The surface our binder covers is a patch of hydroxymyristoyl-ACP dehydratase from Pseudomonadota, where a helix lies between proline-rich loops and stretches of strand. The binder is a helical minibinder of 71 residues. Every structure and outcome here is a computational prediction, and none comes from an assay.

Here is the target: MPEQARWQTIAADHPALPGHFPGNPIVPGVVLLSQVWDAVCREAGTPLHCTGWPSVKFLAPLLPGVPFRVDVEFGAAQSAKFVCRTAAGTIAQGSVRFSGEKT

And here is the starting design: SEAADAVEQLLFAGAGRGSEKVREAFEELVELVDESELKKLLSQMRRKYKGNKNVDSASKALLKIFRELKQ

This is the structural model for those sequences.
């Protein structure tokens, strides 16, 4: 079983990502959050229903093709904390709420 | 419209800038539209930015997150 198969890249292959705001292509925040949600469900072992994102901080830009990982820690019932990082450090962190049963 | 502005912001806001605004726009959008209305807005944005693969990718991501939140 691959223990560290969490490293991934955003699938956008073109430098024309929506980075027209100040000129550098940057992965959109909503795209990164969709990967966070995928990781939460994967770690839970079952499909969950997202009920909110009470805390989200984007700390550094993510460029297309740069490897990143999503680390998930289940805490209080129906919530999880997440940290997204690259080799250079943390790029996003926060928490997500959900309904359904973690298995 | 307010909903259309929120969708456009979410499609173009990058990770690492305006982070609070991205979350706020997303949660506000959830309050303003249902899935059918979101699909219409996303279709409009994909037409407005025809040929932009990043708009296509971000649109799919936004719809996915929206559905997960509404379920």
């Amino acid at each position: 079983m691959p223990e560290q198969a969490r490293w991934q890249t955003i699938a956008a292959d073109h430098p024309a990502l929506p980075g027209h705001f100040p000129g550098n292509p940057i992965v959109p925040g909503v795209v990164l959050l969709s990967q966070v949600w995928d990781a939460v469900c994967r770690e839970a072992g079952t499909p969950l229903h997202c009920t909110g994102w009470p805390s989200v901080k984007f700390l550094a830009p993510l460029l297309p093709g740069v490897p990143f990982r999503v680390d998930v820690e289940f805490g209080a019932a129906q919530s999880a904390k997440f940290v997204c990082r690259t080799a250079a450090g943390t790029i996003a962190q926060g928490s997500v709420r959900f309904s359904g049963e973690k298995t | 419209s307010e909903a259309a502005d929120a969708v456009e912001q979410l499609l173009f806001a990058g990770a690492g800038r305006g982070s609070e605004k991205v979350r706020e726009a997303f949660e506000e959008l959830v309050e303003l539209v249902d899935e059918s209305e979101l699909k219409k807005l996303l279709s409009q944005m994909r037409r407005k930015y025809k040929g932009n693969k990043n708009v296509d990718s971000a649109s799919k991501a936004l719809l996915k997150i929206f559905r997960e939140l509404k379920q």

On the target, the helix runs from G29 to D38, the loops include A11 to H14 and P25 to P28, and the strand segments span H49 to G52 and V56 to F58. Substitutions always refer to the binder. Each variant is built on the working design, the best so far, and compared with it. We begin with a design that the prediction cannot place on the target with confidence.

We first try G14→T + S19→D + K40→R, and it scores below the starting design. The changes fall in a binder loop, helix 2 and helix 3. Neither design settles into a reliable position, so we have no contacts to explain the difference, and we keep the original.

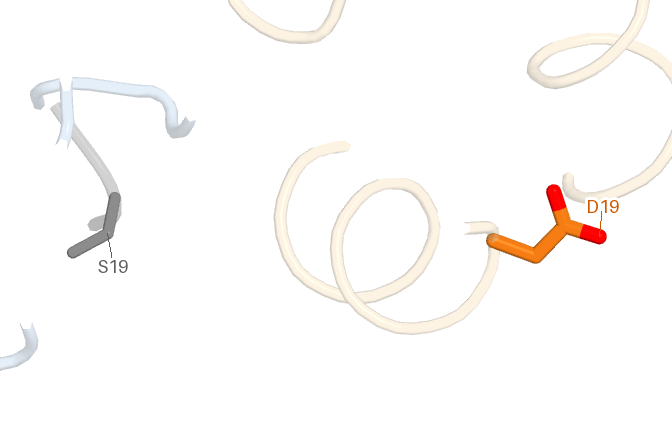
S19→D, with no target residue near enough to draw; close-ups show the old side chain in gray, the new one in orange and target residues in blue. These views use one predicted model apiece and draw its polar contacts as dashes; a bond that most other predictions lack is treated as absent in the text.

With R17→S, predicted binding is much stronger. The binder now has a defined place on the target, yet its new loop serine makes no consistent contact there. Removing a long, charged side chain may let the loop fit better, but the contacts cannot tell us. This becomes the working design.

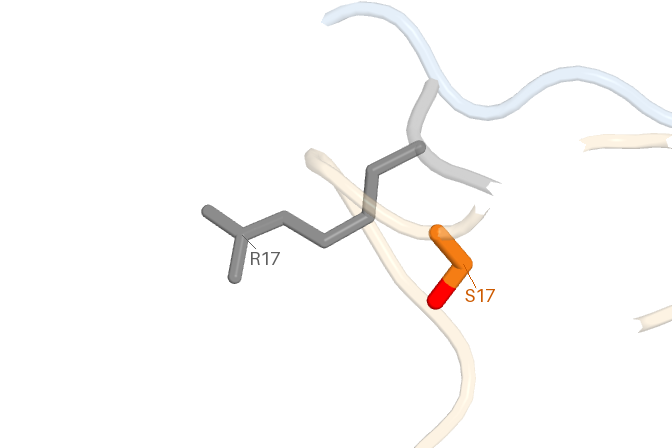
R17→S, with no target residue within drawing distance.

Next comes A15→W + A61→I + L69→W, which falls far behind in the prediction. In the working design, the binder's loop residue A15 rests on target A60. On binder helix 4, A61 meets target V30 and V31, and L69 lies along target C50 to W53. All three substitutions add bulk at existing contacts, and the binder's placement becomes uncertain. Crowding is plausible, though we cannot say where.

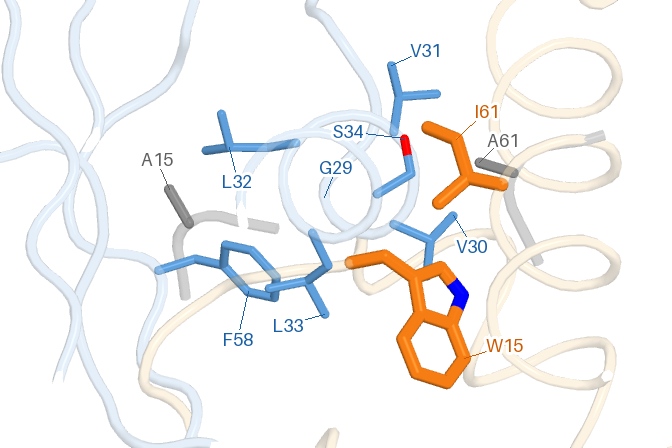
A15→W and A61→I, with target G29 to S34 and F58.

S57→R + L62→F + K70→D also scores far below the working design. Binder S57 only grazes target P28 and V31, binder L62 grazes target V30, and binder K70 has no regular partner. Afterwards there is no dependable complex to inspect, and such light contacts do little to explain the loss.

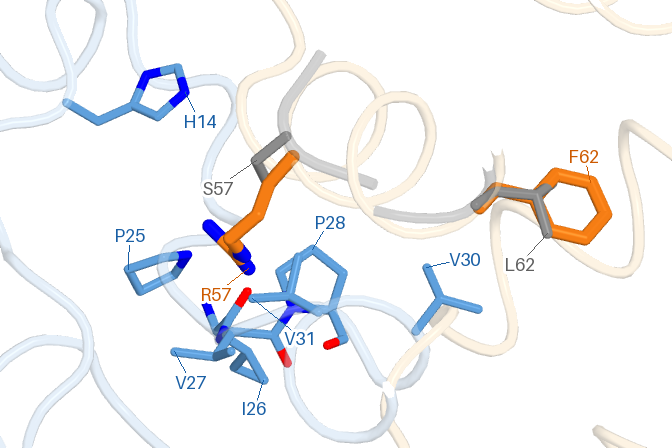
S57→R and L62→F, with target H14, P25 to P28, V30 and V31.

For A15→K + K53→Y + K64→E, predicted binding is much weaker. Beforehand, binder A15 touches target A60, binder K53 leans on target H14, and binder K64 forms a salt bridge with target D38. The variant has no convincing docking position. It is tempting to blame the reversed charge at 64, but three simultaneous changes do not allow that conclusion.

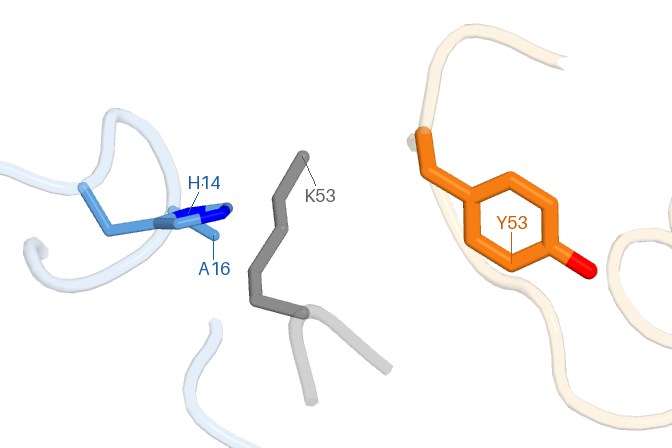
K53→Y, with target H14 and A16.

R23→S comes out ahead in the prediction. The arginine, on binder helix 2, packs against target P54. Serine keeps that contact and adds hydrogen bonds to the backbone of target W53 and P54, so a short polar side chain seems to suit this exposed backbone. Elsewhere, binder Q71 picks up target H49, while binder I65 loses target S34 and binder E68 loses its hydrogen bond to target W37. We carry S23 forward.

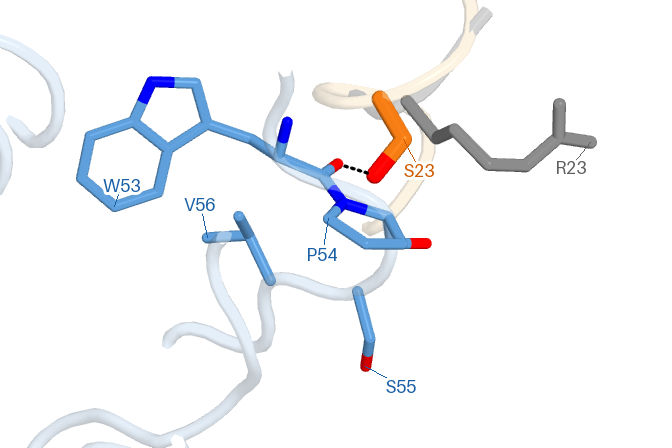
R23→S, with target W53, P54, S55 and V56.

Now take A15→G + E20→D + A61→Q, which scores far below the new working design. Binder A15 and E20 merely brush target I26 and V56, respectively, while binder A61 sits against target V30 and V31. The prediction can no longer place the binder reliably. A longer, polar glutamine may be a poor match for two valines, though the other substitutions could also be responsible.

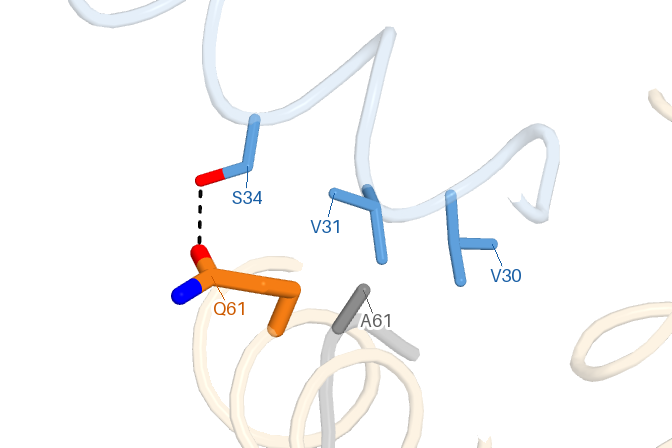
A61→Q, with target V30, V31 and S34.

K64→N leaves predicted binding about the same. The salt bridge from binder helix 4 to target D38 disappears, and asparagine finds no lasting contact to replace it. That pairing apparently contributes little overall, as is common when water competes for both charges. The working design keeps its lysine.

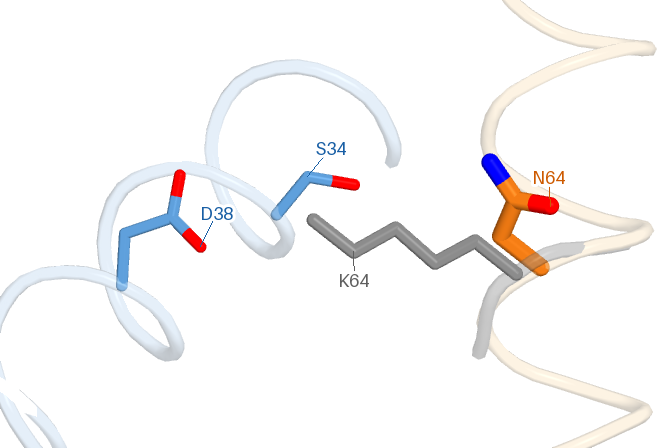
K64→N, with target S34 and D38.

E68→A comes out behind in the prediction. Near the end of binder helix 4, the glutamate residue hydrogen-bonds to target H49 and C50. With alanine, the binder's backbone bonds to both, and the methyl group rests on target W37. Binder I65 regains target S34, but binder L69 loses target W53. That lost packing might matter, although the mixed changes give no clear explanation. E68 stays for now.

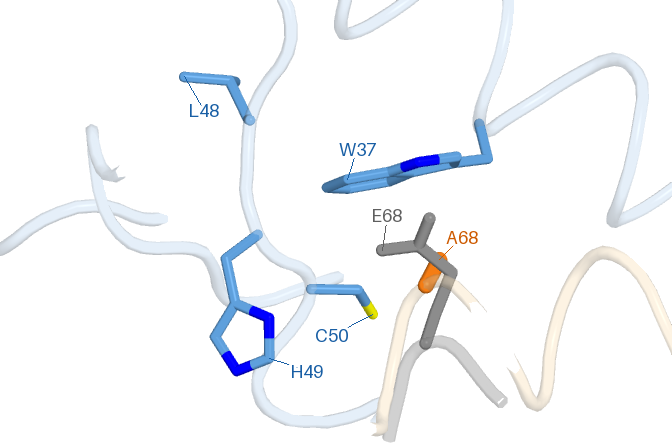
E68→A, with target W37, L48, H49 and C50.

With K64→H, predicted binding is weaker. Histidine gives up the salt bridge and makes only glancing contact with target S34 and D38. Since asparagine loses the same bridge at no evident cost, the more likely problem is the histidine itself, perhaps an awkward fit of its ring. We leave it aside.

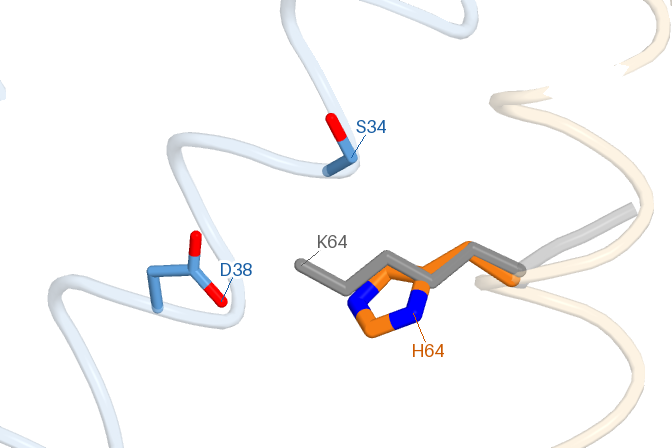
K64→H, with target S34 and D38.

The combination S23→D + N54→T + A61→K lands far behind in the prediction. Binder S23 bonds to the backbone of target W53 and P54, binder N54 bonds to the backbone of target I26 and touches target P28, and binder A61 faces the target's valine pair. No trustworthy arrangement survives. Aspartate cannot donate a hydrogen bond as serine does, and lysine brings charge to a nonpolar spot, but neither is tested alone.

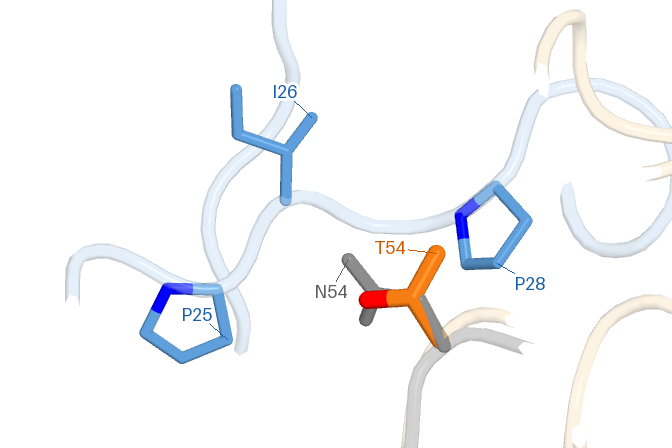
N54→T, with target P25, I26 and P28.

A58→Y scores far below the working design. The alanine on binder helix 4 packs against target P28, and with tyrosine the complex is no longer confidently modelled. Here a single substitution is responsible, and the natural inference is that the helix sits too close to the proline to admit an aromatic ring.

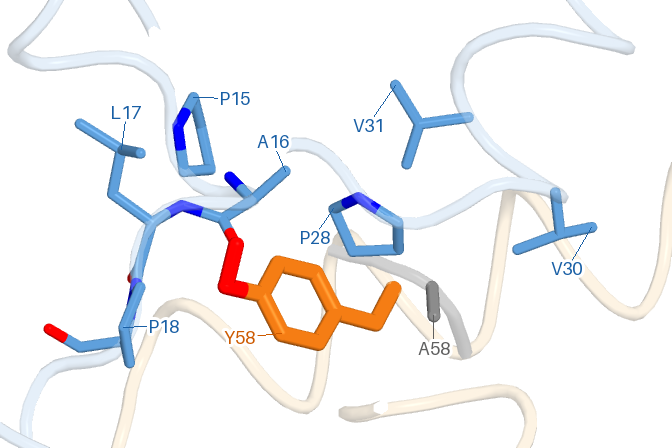
A58→Y, with target P15 to P18, P28, V30 and V31.

For G14→N + S57→E + L69→M, predicted binding is stronger. In the binder loop, G14 just skims target I26, G29 and F58, whereas N14 hydrogen-bonds to the backbone of target V27. Binder M69 keeps the leucine's packing on target C50 and W53 but drops T51. Binder I65 gains target S34 and W53, and binder E68 recovers its bond to target W37. Meanwhile, binder E57 replaces a light touch with a negative charge near target D13, which should repel it. The gains presumably outweigh that, and all three substitutions enter the working design.

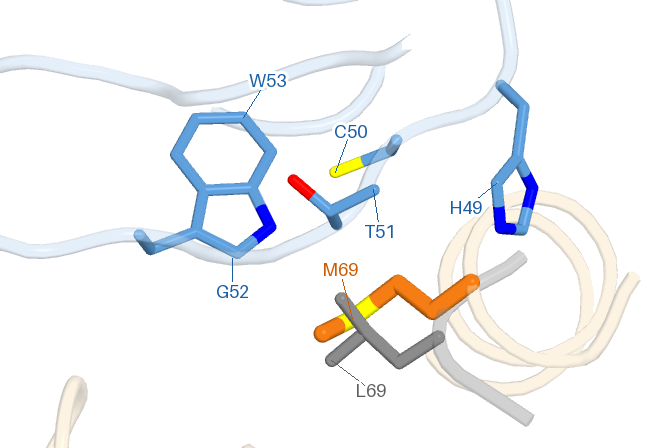
L69→M, with target H49 to W53.

D34→N + E57→K + E68→A scores above that design. Binder K57 turns the like-charge encounter into a salt bridge with target D13 and adds a hydrogen bond to the backbone of target A11. Binder position 34, in a loop, stays clear of steady contact. Binder A68 loses the hydrogen bond to target W37 but keeps the packing there and the backbone bonds to target H49 and C50, while binder I65 loses target V30. The lysine is the likeliest source of the gain, especially as E68→A scores lower alone in the earlier setting, but it is not isolated. We keep all three.

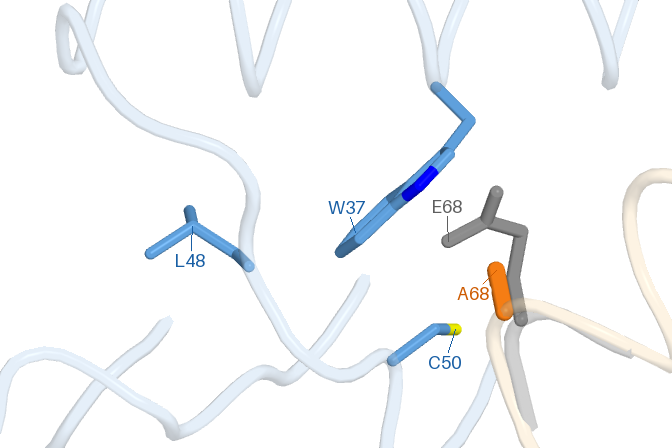
E68→A, with target W37, L48 and C50.

K64→E comes out about level in the prediction. Binder E64 loses the bridge to target D38 and just brushes target S34. Even reversing the charge is tolerated, which suggests that the earlier large drop with this substitution owes more to its companions, although the surrounding design has changed. K64 remains.

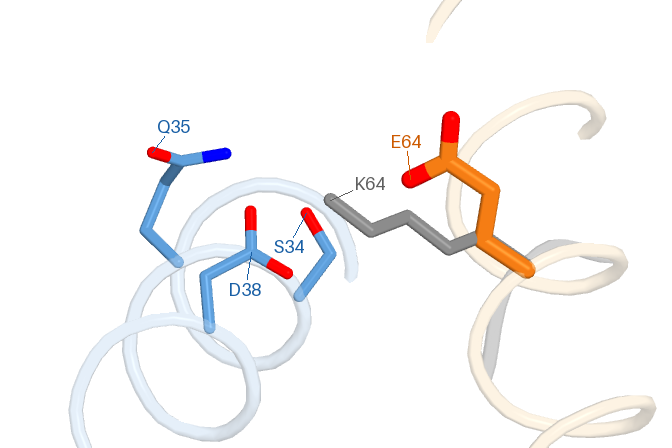
K64→E, with target S34, Q35 and D38.

N54→M makes little difference to predicted binding. Methionine gives up the hydrogen bond to the backbone of target I26, keeps target P28 and reaches target P25 and P64, while binder K64 gains packing on target S34. Nonpolar contact with the prolines seems to compensate for the lost bond. We retain the asparagine.

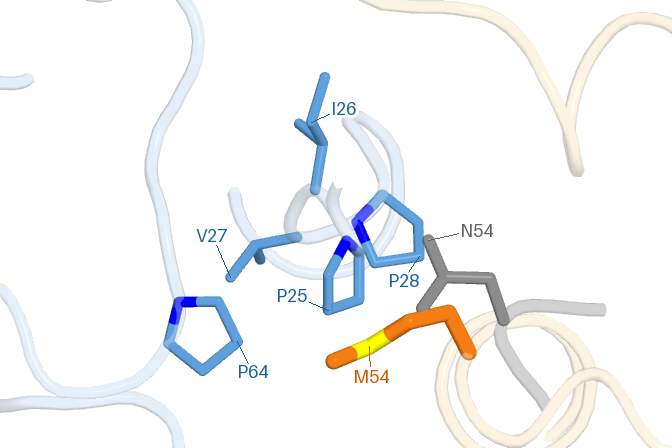
N54→M, with target P25 to P28 and P64.

The best design overall therefore carries G14→N + R17→S + R23→S + D34→N + S57→K + E68→A + L69→M. It scores far above the start, and its interface is predicted with confidence.

Here is its sequence: SEAADAVEQLLFANAGSGSEKVSEAFEELVELVNESELKKLLSQMRRKYKGNKNVDKASKALLKIFRAMKQ

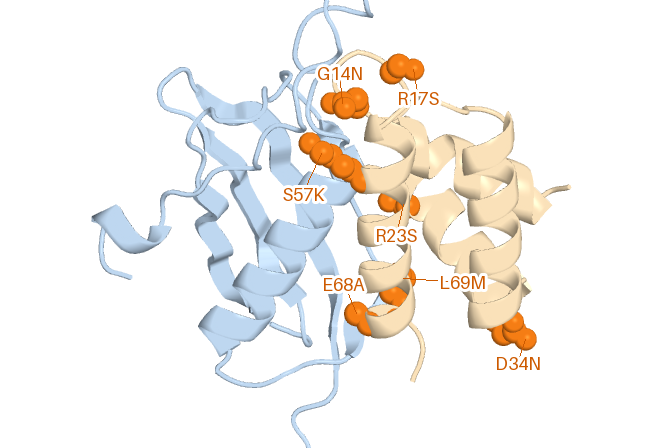
The whole final complex, with the target in pale blue, the binder in pale orange and side chains that differ from the start as orange spheres.

So what does this target want? The predictions favor a closely seated helix 4, with small binder alanines at 58 and 61 against target P28, V30 and V31. Larger nonpolar side chains sit alongside, with binder F26, I65 and M69 gathered on target W53, binder L10 on target V30 and binder V22 on target V56, though of these only position 69 is varied. Binder A15 lies against target F58, A60 and P61.

Around that packing, the predictions favor polar groups that meet the target's backbone: binder S23 at target W53 and, with less direct evidence, binder N14 at target V27. Binder position 68 holds target H49 and C50 through its own backbone. The preferred design also has lysine at binder 57 facing target D13, and serine at binder 17 for reasons the contacts leave open. Binder 54 accepts asparagine or methionine, and binder 64 does not need its salt bridge.

The predictions argue against arginine at binder 17 or 23, tyrosine at 58 and histidine at 64. They also counsel caution over replacing the binder's alanines at 15 and 61, since every variant that does so falls far behind, although always with other substitutions present.